# Fitting a helical minibinder to FlgB

The starting design is a 67-residue, three-helix minibinder that lies against the helices of FlgB, a flagellar basal body rod protein from Betaproteobacteria. All structures and outcomes here are computed predictions, not measurements.

Target sequence: MIEKTEAVTTQMLKLALDAASLNHEAIANNIANVNTPGYAPVRVNFDEQLAGLRETLEQGGRVKADMLAGIQPVFEREATPVDIESDRTAALDMETAKLAQNTVHYEALLKVAGMRMSMVNSAINEGKR

Starting binder: MDDDEIELPFAFLIITIQALSKPGPNYEEVFEKFEKEAKKISKNPELNEKFLKIVEEIKEAYEELKK

Predicted structure:
Amino acid sequence: MIEKTEAVTTQMLKLALDAASLNHEAIANNIANVNTPGYAPVRVNFDEQLAGLRETLEQGGRVKADMLAGIQPVFEREATPVDIESDRTAALDMETAKLAQNTVHYEALLKVAGMRMSMVNSAINEGKR
Amino acid sequence: MDDDEIELPFAFLIITIQALSKPGPNYEEVFEKFEKEAKKISKNPELNEKFLKIVEEIKEAYEELKK
């Protein structure tokens, strides 16, 4: 099917989908702990690690596989909130909005992955081996 | 598949979508930038049509979030 060497954009998609999946888990954790005293919300560190890639692309350069080395979505605990009982409803609304955003984001990445796969299959069917 | 004709526009598209991973950015400006850059990179009209179609689908999904 696919050559042993994955395209760089396939690797980028895998990382982005992993990050979105981790972000879903982070948001679910924050929602589950909205009433937990002393709980510090969790976020995913990923987009910050893409700054060099983004700059390279804006300058017309190529993304190489070694540029993706060391990029890994990871959980980060935010600074500890002191007391937000009066803000609990706002915090829940914010996390719910983040969940909706992440769902659309994840589905967008899936659409791109599907388009990428469709193009690979078309090239194979046209006789490229 | 070793051809930059596909890889570079896809890399731009993925990075564009990542810019929208959080609430706040003006998604319309972000996708306008992608469309401008994709036209510089790809000369294949069939490929460009596919990118524009998928961008439109994604924009519609993000429009629902603005409500």
């Amino acid at each position: 099917m696919i050559e042993k060497t994955e395209a760089v954009t396939t690797q980028m998609l895998k990382l982005a989908l992993d990050a979105a999946s981790l972000n879903h888990e982070a948001i679910a954790n924050n929602i589950a702990n909205v009433n937990t005293p002393g709980y510090a919300p969790v976020r995913v560190n990923f987009d910050e690690q893409l700054a060099g890639l983004r700059e390279t692309l804006e300058q017309g350069g190529r993304v190489k596989a070694d540029m993706l080395a060391g990029i890994q979505p990871v959980f980060e605990r935010e600074a500890t909130p002191v007391d937000i009982e009066s803000d609990r409803t706002a915090a829940l609304d914010m996390e719910t909005a983040k969940l909706a955003q992440n769902t659309v984001h994840y589905e967008a990445l899936l659409k791109v992955a599907g388009m990428r796969m469709s193009m690979v299959n078309s090239a194979i069917n046209e006789g490229k081996r | 598949m070793d051809d930059d004709e596909i890889e570079l526009p896809f890399a731009f598209l993925i990075i564009t979508i990542q810019a929208l991973s959080k609430p706040g950015p003006n998604y319309e400006e972000v996708f306008e930038k992608f469309e401008k850059e994709a036209k510089k990179i790809s000369k294949n009209p069939e490929l460009n049509e596919k990118f524009l179609k998928i961008v439109e689908e994604i924009k519609e999904a993000y429009e629902e979030l603005k409500k």

Binder helix 1 supplies most of the interface. Its F10, A11, I14, I15 and I17 cover a hydrophobic surface that includes target M12, L50, L57, L109 and V112, while its D4 and E7 pair with target R62 and R116. Helix 3 runs along the target from M119 to A100, and helix 2 offers K33 to target E58.

Each mutant is compared with the template, the best design so far. Its replacements, all in the binder, carry forward only if it becomes the template.

## Mutant 1

Q: What does E7->P + L8->M + F51->Q do?

A: It ranks far worse. The mutant cannot be placed reliably, so only the old contacts offer clues. Proline cannot reproduce the hydrogen bonds from E7 to target T9 or its salt bridge to target R116, and glutamine puts a polar group where F51 meets target M115. Either loss could matter.

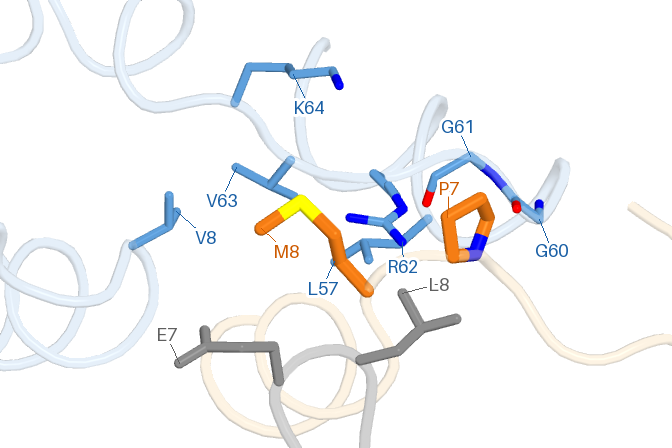
E7->P + L8->M overlaid on the earlier design's pose near target V8, L57 and R62, with old side chains gray, new ones orange and target residues blue. Dashes in these pictures mark polar contacts in a single prediction; the discussion ignores those that don't recur across predictions.

## Mutant 2

Q: How does F12->Y fare?

A: It ranks about the same. The helix 1 ring still rests on target L57 and now reaches target E58, but its added hydroxyl forms no hydrogen bond across the interface.

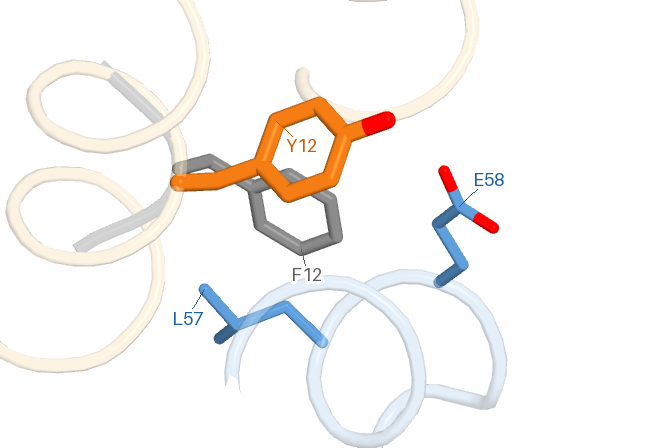
F12->Y beside target L57 and E58.

## Mutant 3

Q: What follows from the charge reversal D3->K?

A: The prediction hardly moves. Neither side chain holds a lasting contact with the target, which probably explains the indifference to charge at this end of helix 1.

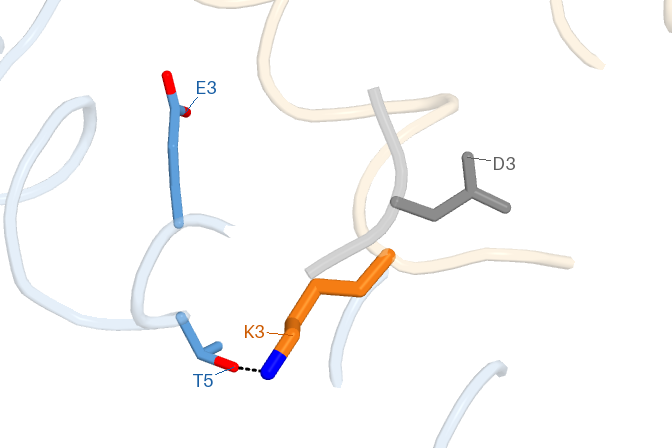
D3->K with target E3 and T5.

## Mutant 4

Q: Where does L8->K + I15->L + P25->A rank?

A: It comes out ahead in the prediction and becomes the template. L8 only grazes the target, whereas K8 hydrogen-bonds to the backbone of target G60 and lies along R62 in the same loop. Lysine's long stem and polar tip seem suited to that edge. L15 keeps hydrophobic contact with target M12 and L50 while trading target L57 for L53. Binder loop position 25 stays clear of the interface. No single replacement can take the credit.

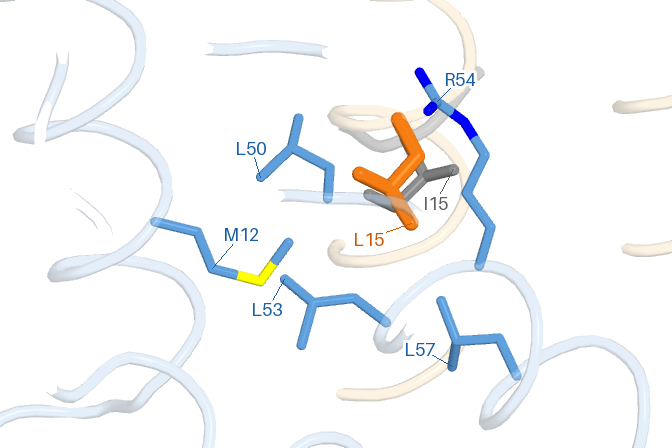
I15->L among target M12, L50, L53, R54 and L57.

## Mutant 5

Q: What is the effect of D4->E + A11->L?

A: The mutant comes out about level. The larger L11 reaches target V8, T9 and V63, but E4 touches target R62 without the former salt bridge, and binder E7 loses part of its hold on target T9. Gains and losses may cancel.

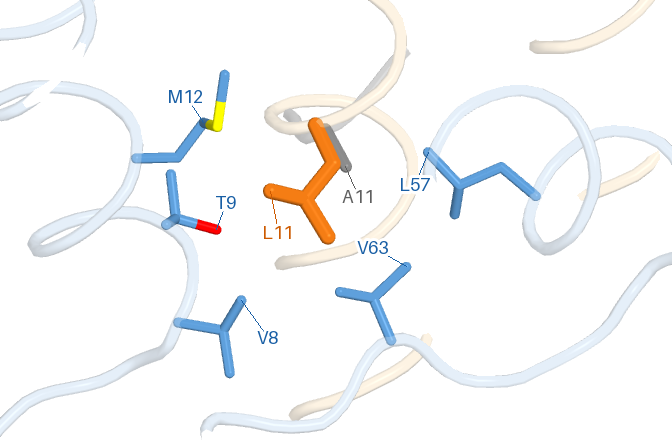
A11->L among target V8, T9, M12, L57 and V63.

## Mutant 6

Q: What does V30->E do in helix 2?

A: It is predicted to stabilize the complex, and this mutant becomes the template. Valine has no regular partner on the target, while glutamate forms a salt bridge with target R54. Binder Q18 and S21 also gain hydrogen bonds to target D47, although binder K22 and K33 lose their salt bridges. The benefit may lie in this wider polar rearrangement as much as in the new pair.

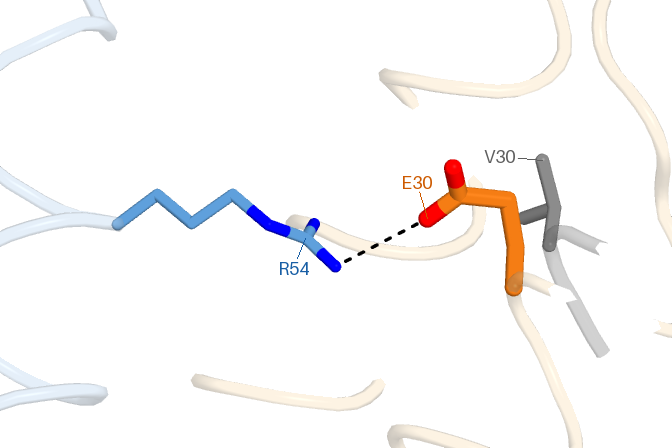
V30->E beside target R54.

## Mutant 7

Q: How does K8->W + I14->V + L15->M compare?

A: It ranks worse. W8 spreads over the target loop but gives up the hydrogen bond to target G60. The shorter V14 no longer reaches target T9, and M15 exchanges target L53 for L57. Looser packing at the centre and lost polar contacts are both plausible causes.

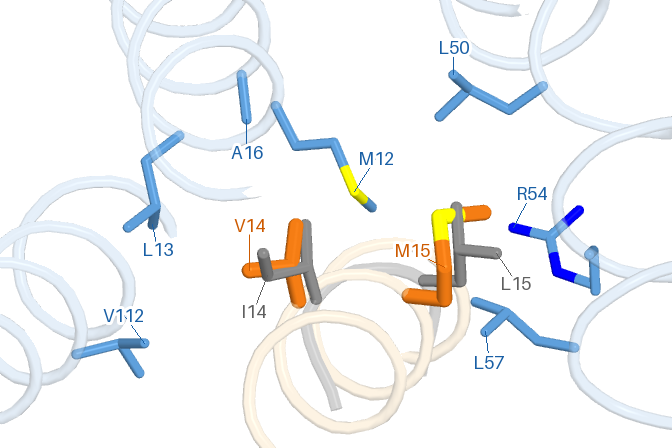
I14->V + L15->M near target M12, L13, L50, R54 and L57.

## Mutant 8

Q: What happens with E7->D + F12->A + L65->F?

A: The combination is expected to reduce affinity. D7 keeps the salt bridge to target R116 but loses the hydrogen bond to the backbone of target T9. A12 leaves target L57 and E58 largely uncovered, while F65 meets the same partners as leucine. The two shortened side chains are the likelier culprits.

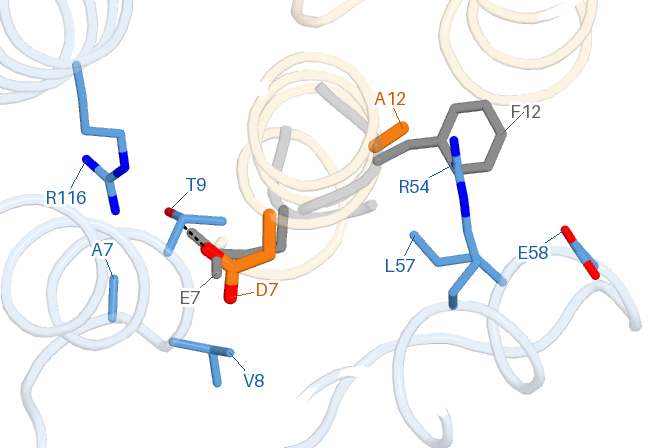
E7->D + F12->A with target T9, L57, E58 and R116.

## Mutant 9

Q: How does I6->M fare?

A: It falls behind in the prediction. Both helix 1 side chains lie against target M119, and the contacts do not explain the difference.

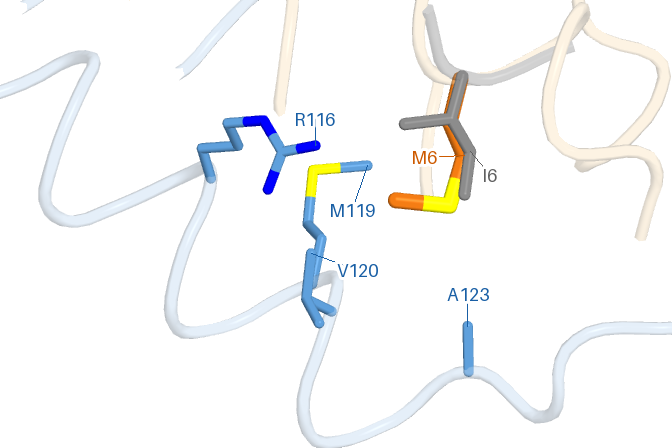
I6->M near target R116, M119, V120 and A123.

## Mutant 10

Q: What does E57->T do in helix 3?

A: The ranking is essentially unchanged. Threonine still touches target K111 but cannot form glutamate's salt bridge, suggesting that this charge pair adds little, as is common where water competes for both partners.

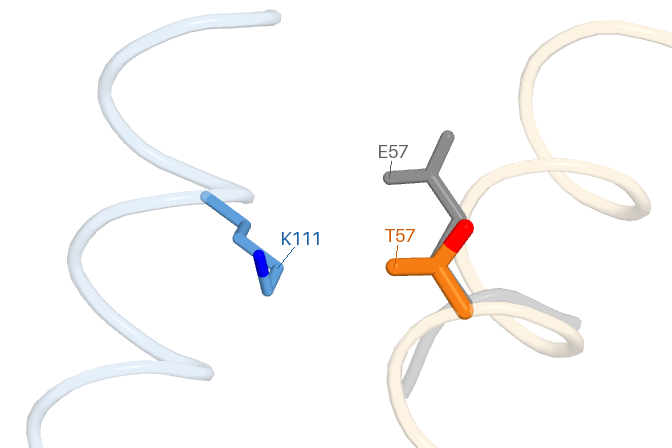
E57->T beside target K111.

## Mutant 11

Q: Where does E30->H rank?

A: It is about even with the template, so E30 stays. Histidine gives up the salt bridge to target R54, while binder K33 recovers its own with target E58. One pair may compensate for the other, and the bridge from position 30 appears dispensable.

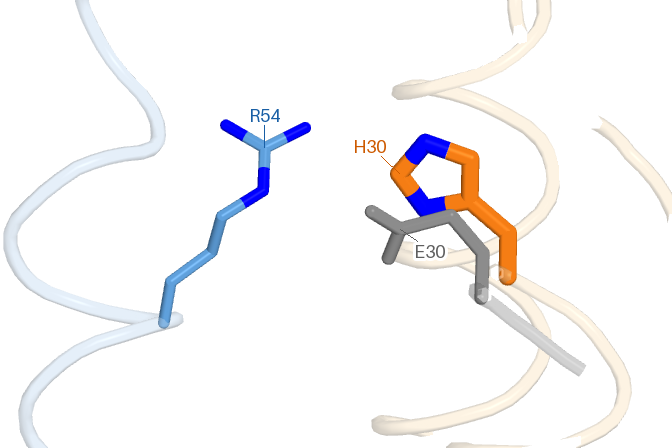
E30->H beside target R54.

## Mutant 12

Q: What follows from I6->M + F10->W?

A: The pair is predicted to destabilize the complex. W10 keeps phenylalanine's partners, including target V112, M115 and M119, while M6 slips away from target M119. Since I6->M already ranks worse alone, the result cannot be pinned on tryptophan.

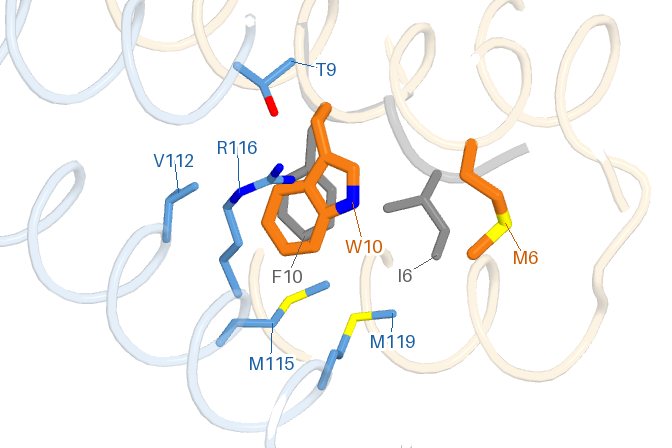
I6->M + F10->W among target T9, V112, M115, R116 and M119.

## Mutant 13

Q: How does F10->Y + E30->W compare?

A: It comes out far behind in the prediction. Y10 brings a hydroxyl into a largely hydrophobic site and loses target M119. W30 finds no partner to replace target R54, and binder Q18 and S21 lose their hydrogen bonds to target D47. Because histidine at 30 sheds the salt bridge without penalty, a buried hydroxyl or tryptophan's bulk is a likelier cause than the missing charge.

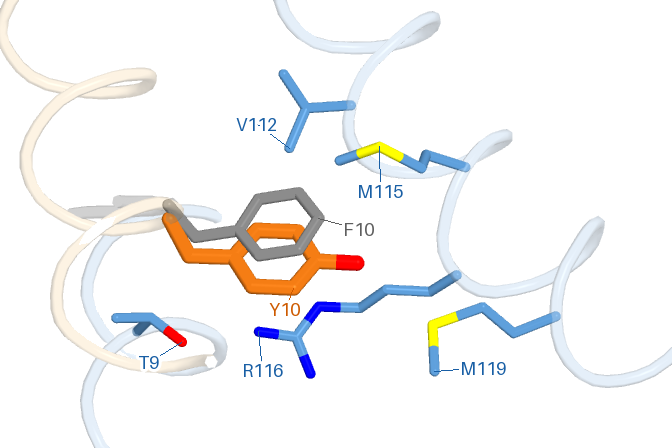
F10->Y among target T9, V112, M115, R116 and M119.

## Mutant 14

Q: What is the effect of D4->L + K8->E + L47->E?

A: Predicted affinity drops. The salt bridge to target R62 passes from binder position 4 to position 8, and the hydrogen bond to target G60 disappears. In helix 3, E47 sets a charge against hydrophobic target M119, probably a poorer match than leucine. Their separate effects are unresolved.

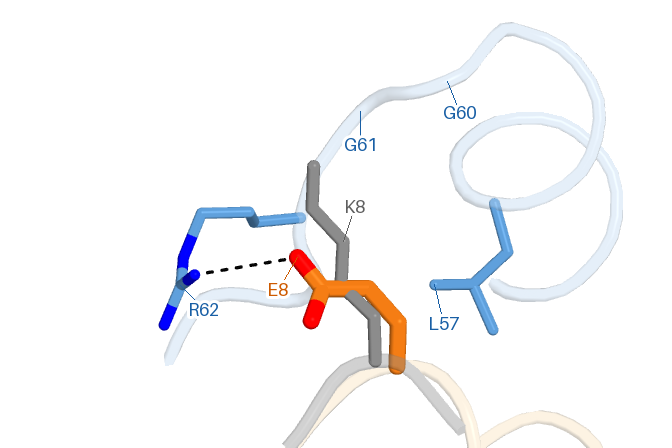
K8->E near target L57, G60, G61 and R62.

## Mutant 15

Q: What happens with D3->Y + I17->Q?

A: This mutant ranks worse. Y3 gains a hydrogen bond to the backbone of target V63, and Q17 one to target H105. However, glutamine now sits on the nonpolar target A108 and L109, and binder K8 loses contact with target R62. Burying an amide may cost more than the new bonds repay.

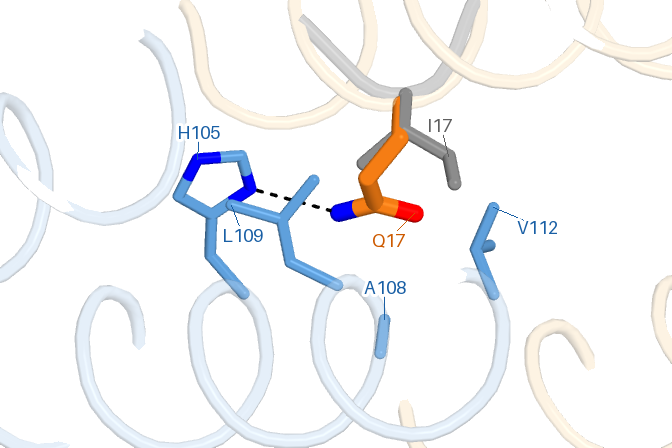
I17->Q among target H105, A108, L109 and V112.

## Mutant 16

Q: How does A11->F + A61->P fare?

A: The prediction shows no real change. F11 extends to target V8, V63 and L68, but binder E7 loses its hydrogen bonds to target T9. As with leucine here, extra bulk seems to buy packing at the expense of E7. P61 touches target V104, with no evident net penalty for a proline late in helix 3.

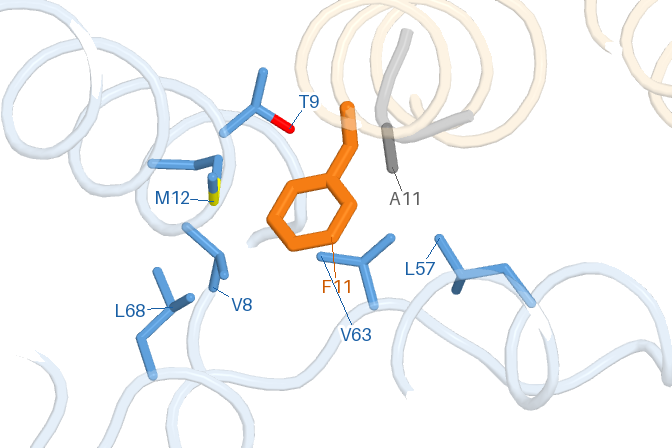
A11->F among target V8, T9, M12, L57, V63 and L68.

## Mutant 17

Q: What does L15->V + Q18->Y + E30->D do?

A: It is expected to reduce affinity sharply. The small V15 loses target M12, L50 and L53. Y18 reaches the backbone of target A16 and A20 but abandons glutamine's hydrogen bonds to target D47 and H105. D30 preserves the bridge to target R54, so suspicion falls mainly on the two helix 1 replacements.

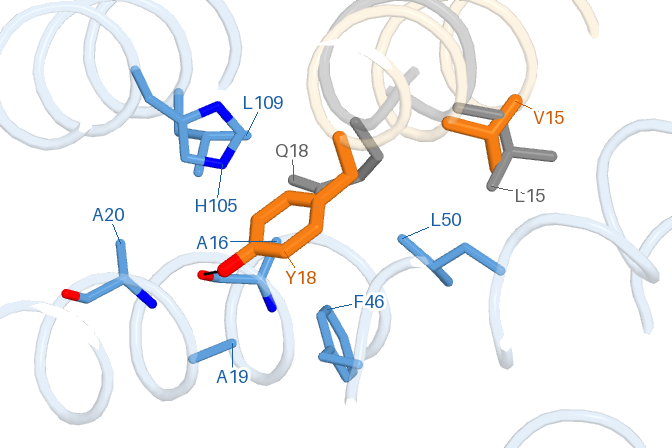
L15->V + Q18->Y near target A16, A20, F46, L50 and H105.

## Mutant 18

Q: Where does L20->I + L47->A + Y62->A rank?

A: It ranks far worse. Position 20 keeps its backbone hydrogen bond to target Q101. The alanines, however, only brush target M119 and V104, where L47 and Y62 sit snugly. Stripping large side chains from both ends of helix 3 probably undermines its fit.

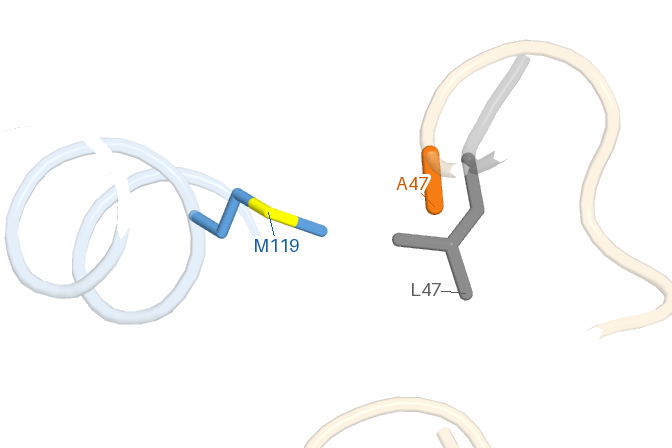
L47->A beside target M119.

## Mutant 19

Q: What follows from F12->Y + E37->F?

A: The pair is expected to enhance affinity, and this mutant becomes the template. Y12 now hydrogen-bonds to target E58 and leans on target R54 as well as L57. In helix 2, F37 replaces an unengaged glutamate and adds a second ring against target L57. F12->Y alone makes little difference on the starting design, so the gain plausibly needs F37 or the surroundings created by earlier replacements.

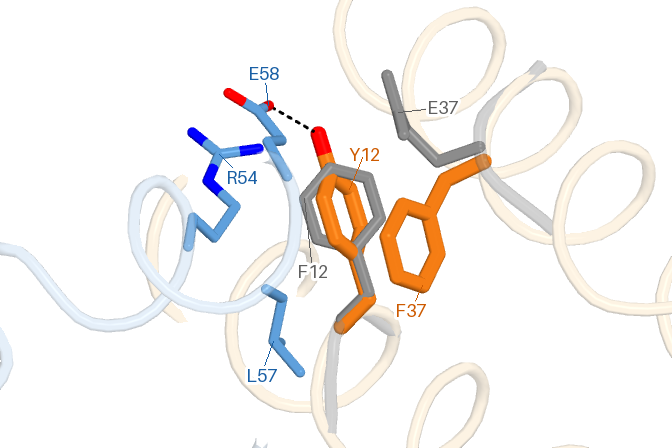
F12->Y + E37->F with target R54, L57 and E58.

## The resulting design and the target's preferences

Mutant 19 is the best overall and ranks far better than the start. It carries L8->K + F12->Y + I15->L + P25->A + V30->E + E37->F.

Final binder: MDDDEIEKPFAYLILTIQALSKPGANYEEEFEKFEKFAKKISKNPELNEKFLKIVEEIKEAYEELKK

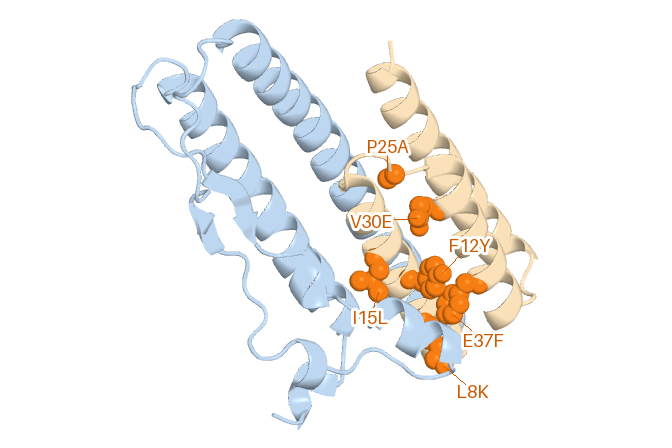
The final complex, with the target pale blue, the binder pale orange and side chains that differ from the start as orange spheres.

The predictions favor a hydrophobic centre on binder helix 1: F10 against target V112, M115 and M119, I14 and L15 around target M12, and I17 on target A108 and L109. Isoleucine is preferred to methionine at binder position 6. Helix 3 appears to need large nonpolar or aromatic side chains at 47, 51 and 62, and the rings of binder Y12 and F37 suit target L57.

Around that centre, the favored polar groups have specific partners: binder E7 with target T9 and R116, binder K8 with the backbone of target G60, and binder Q18 with target D47 and H105. Glutamate or histidine serves at binder position 30, while D3->K and E57->T change little.

Much of this evidence comes from combined replacements, so individual assignments remain inferences. On balance, the predictions argue against shrinking the packed side chains, adding polar groups at binder positions 10, 17 or 47, and sacrificing established hydrogen bonds for bulk.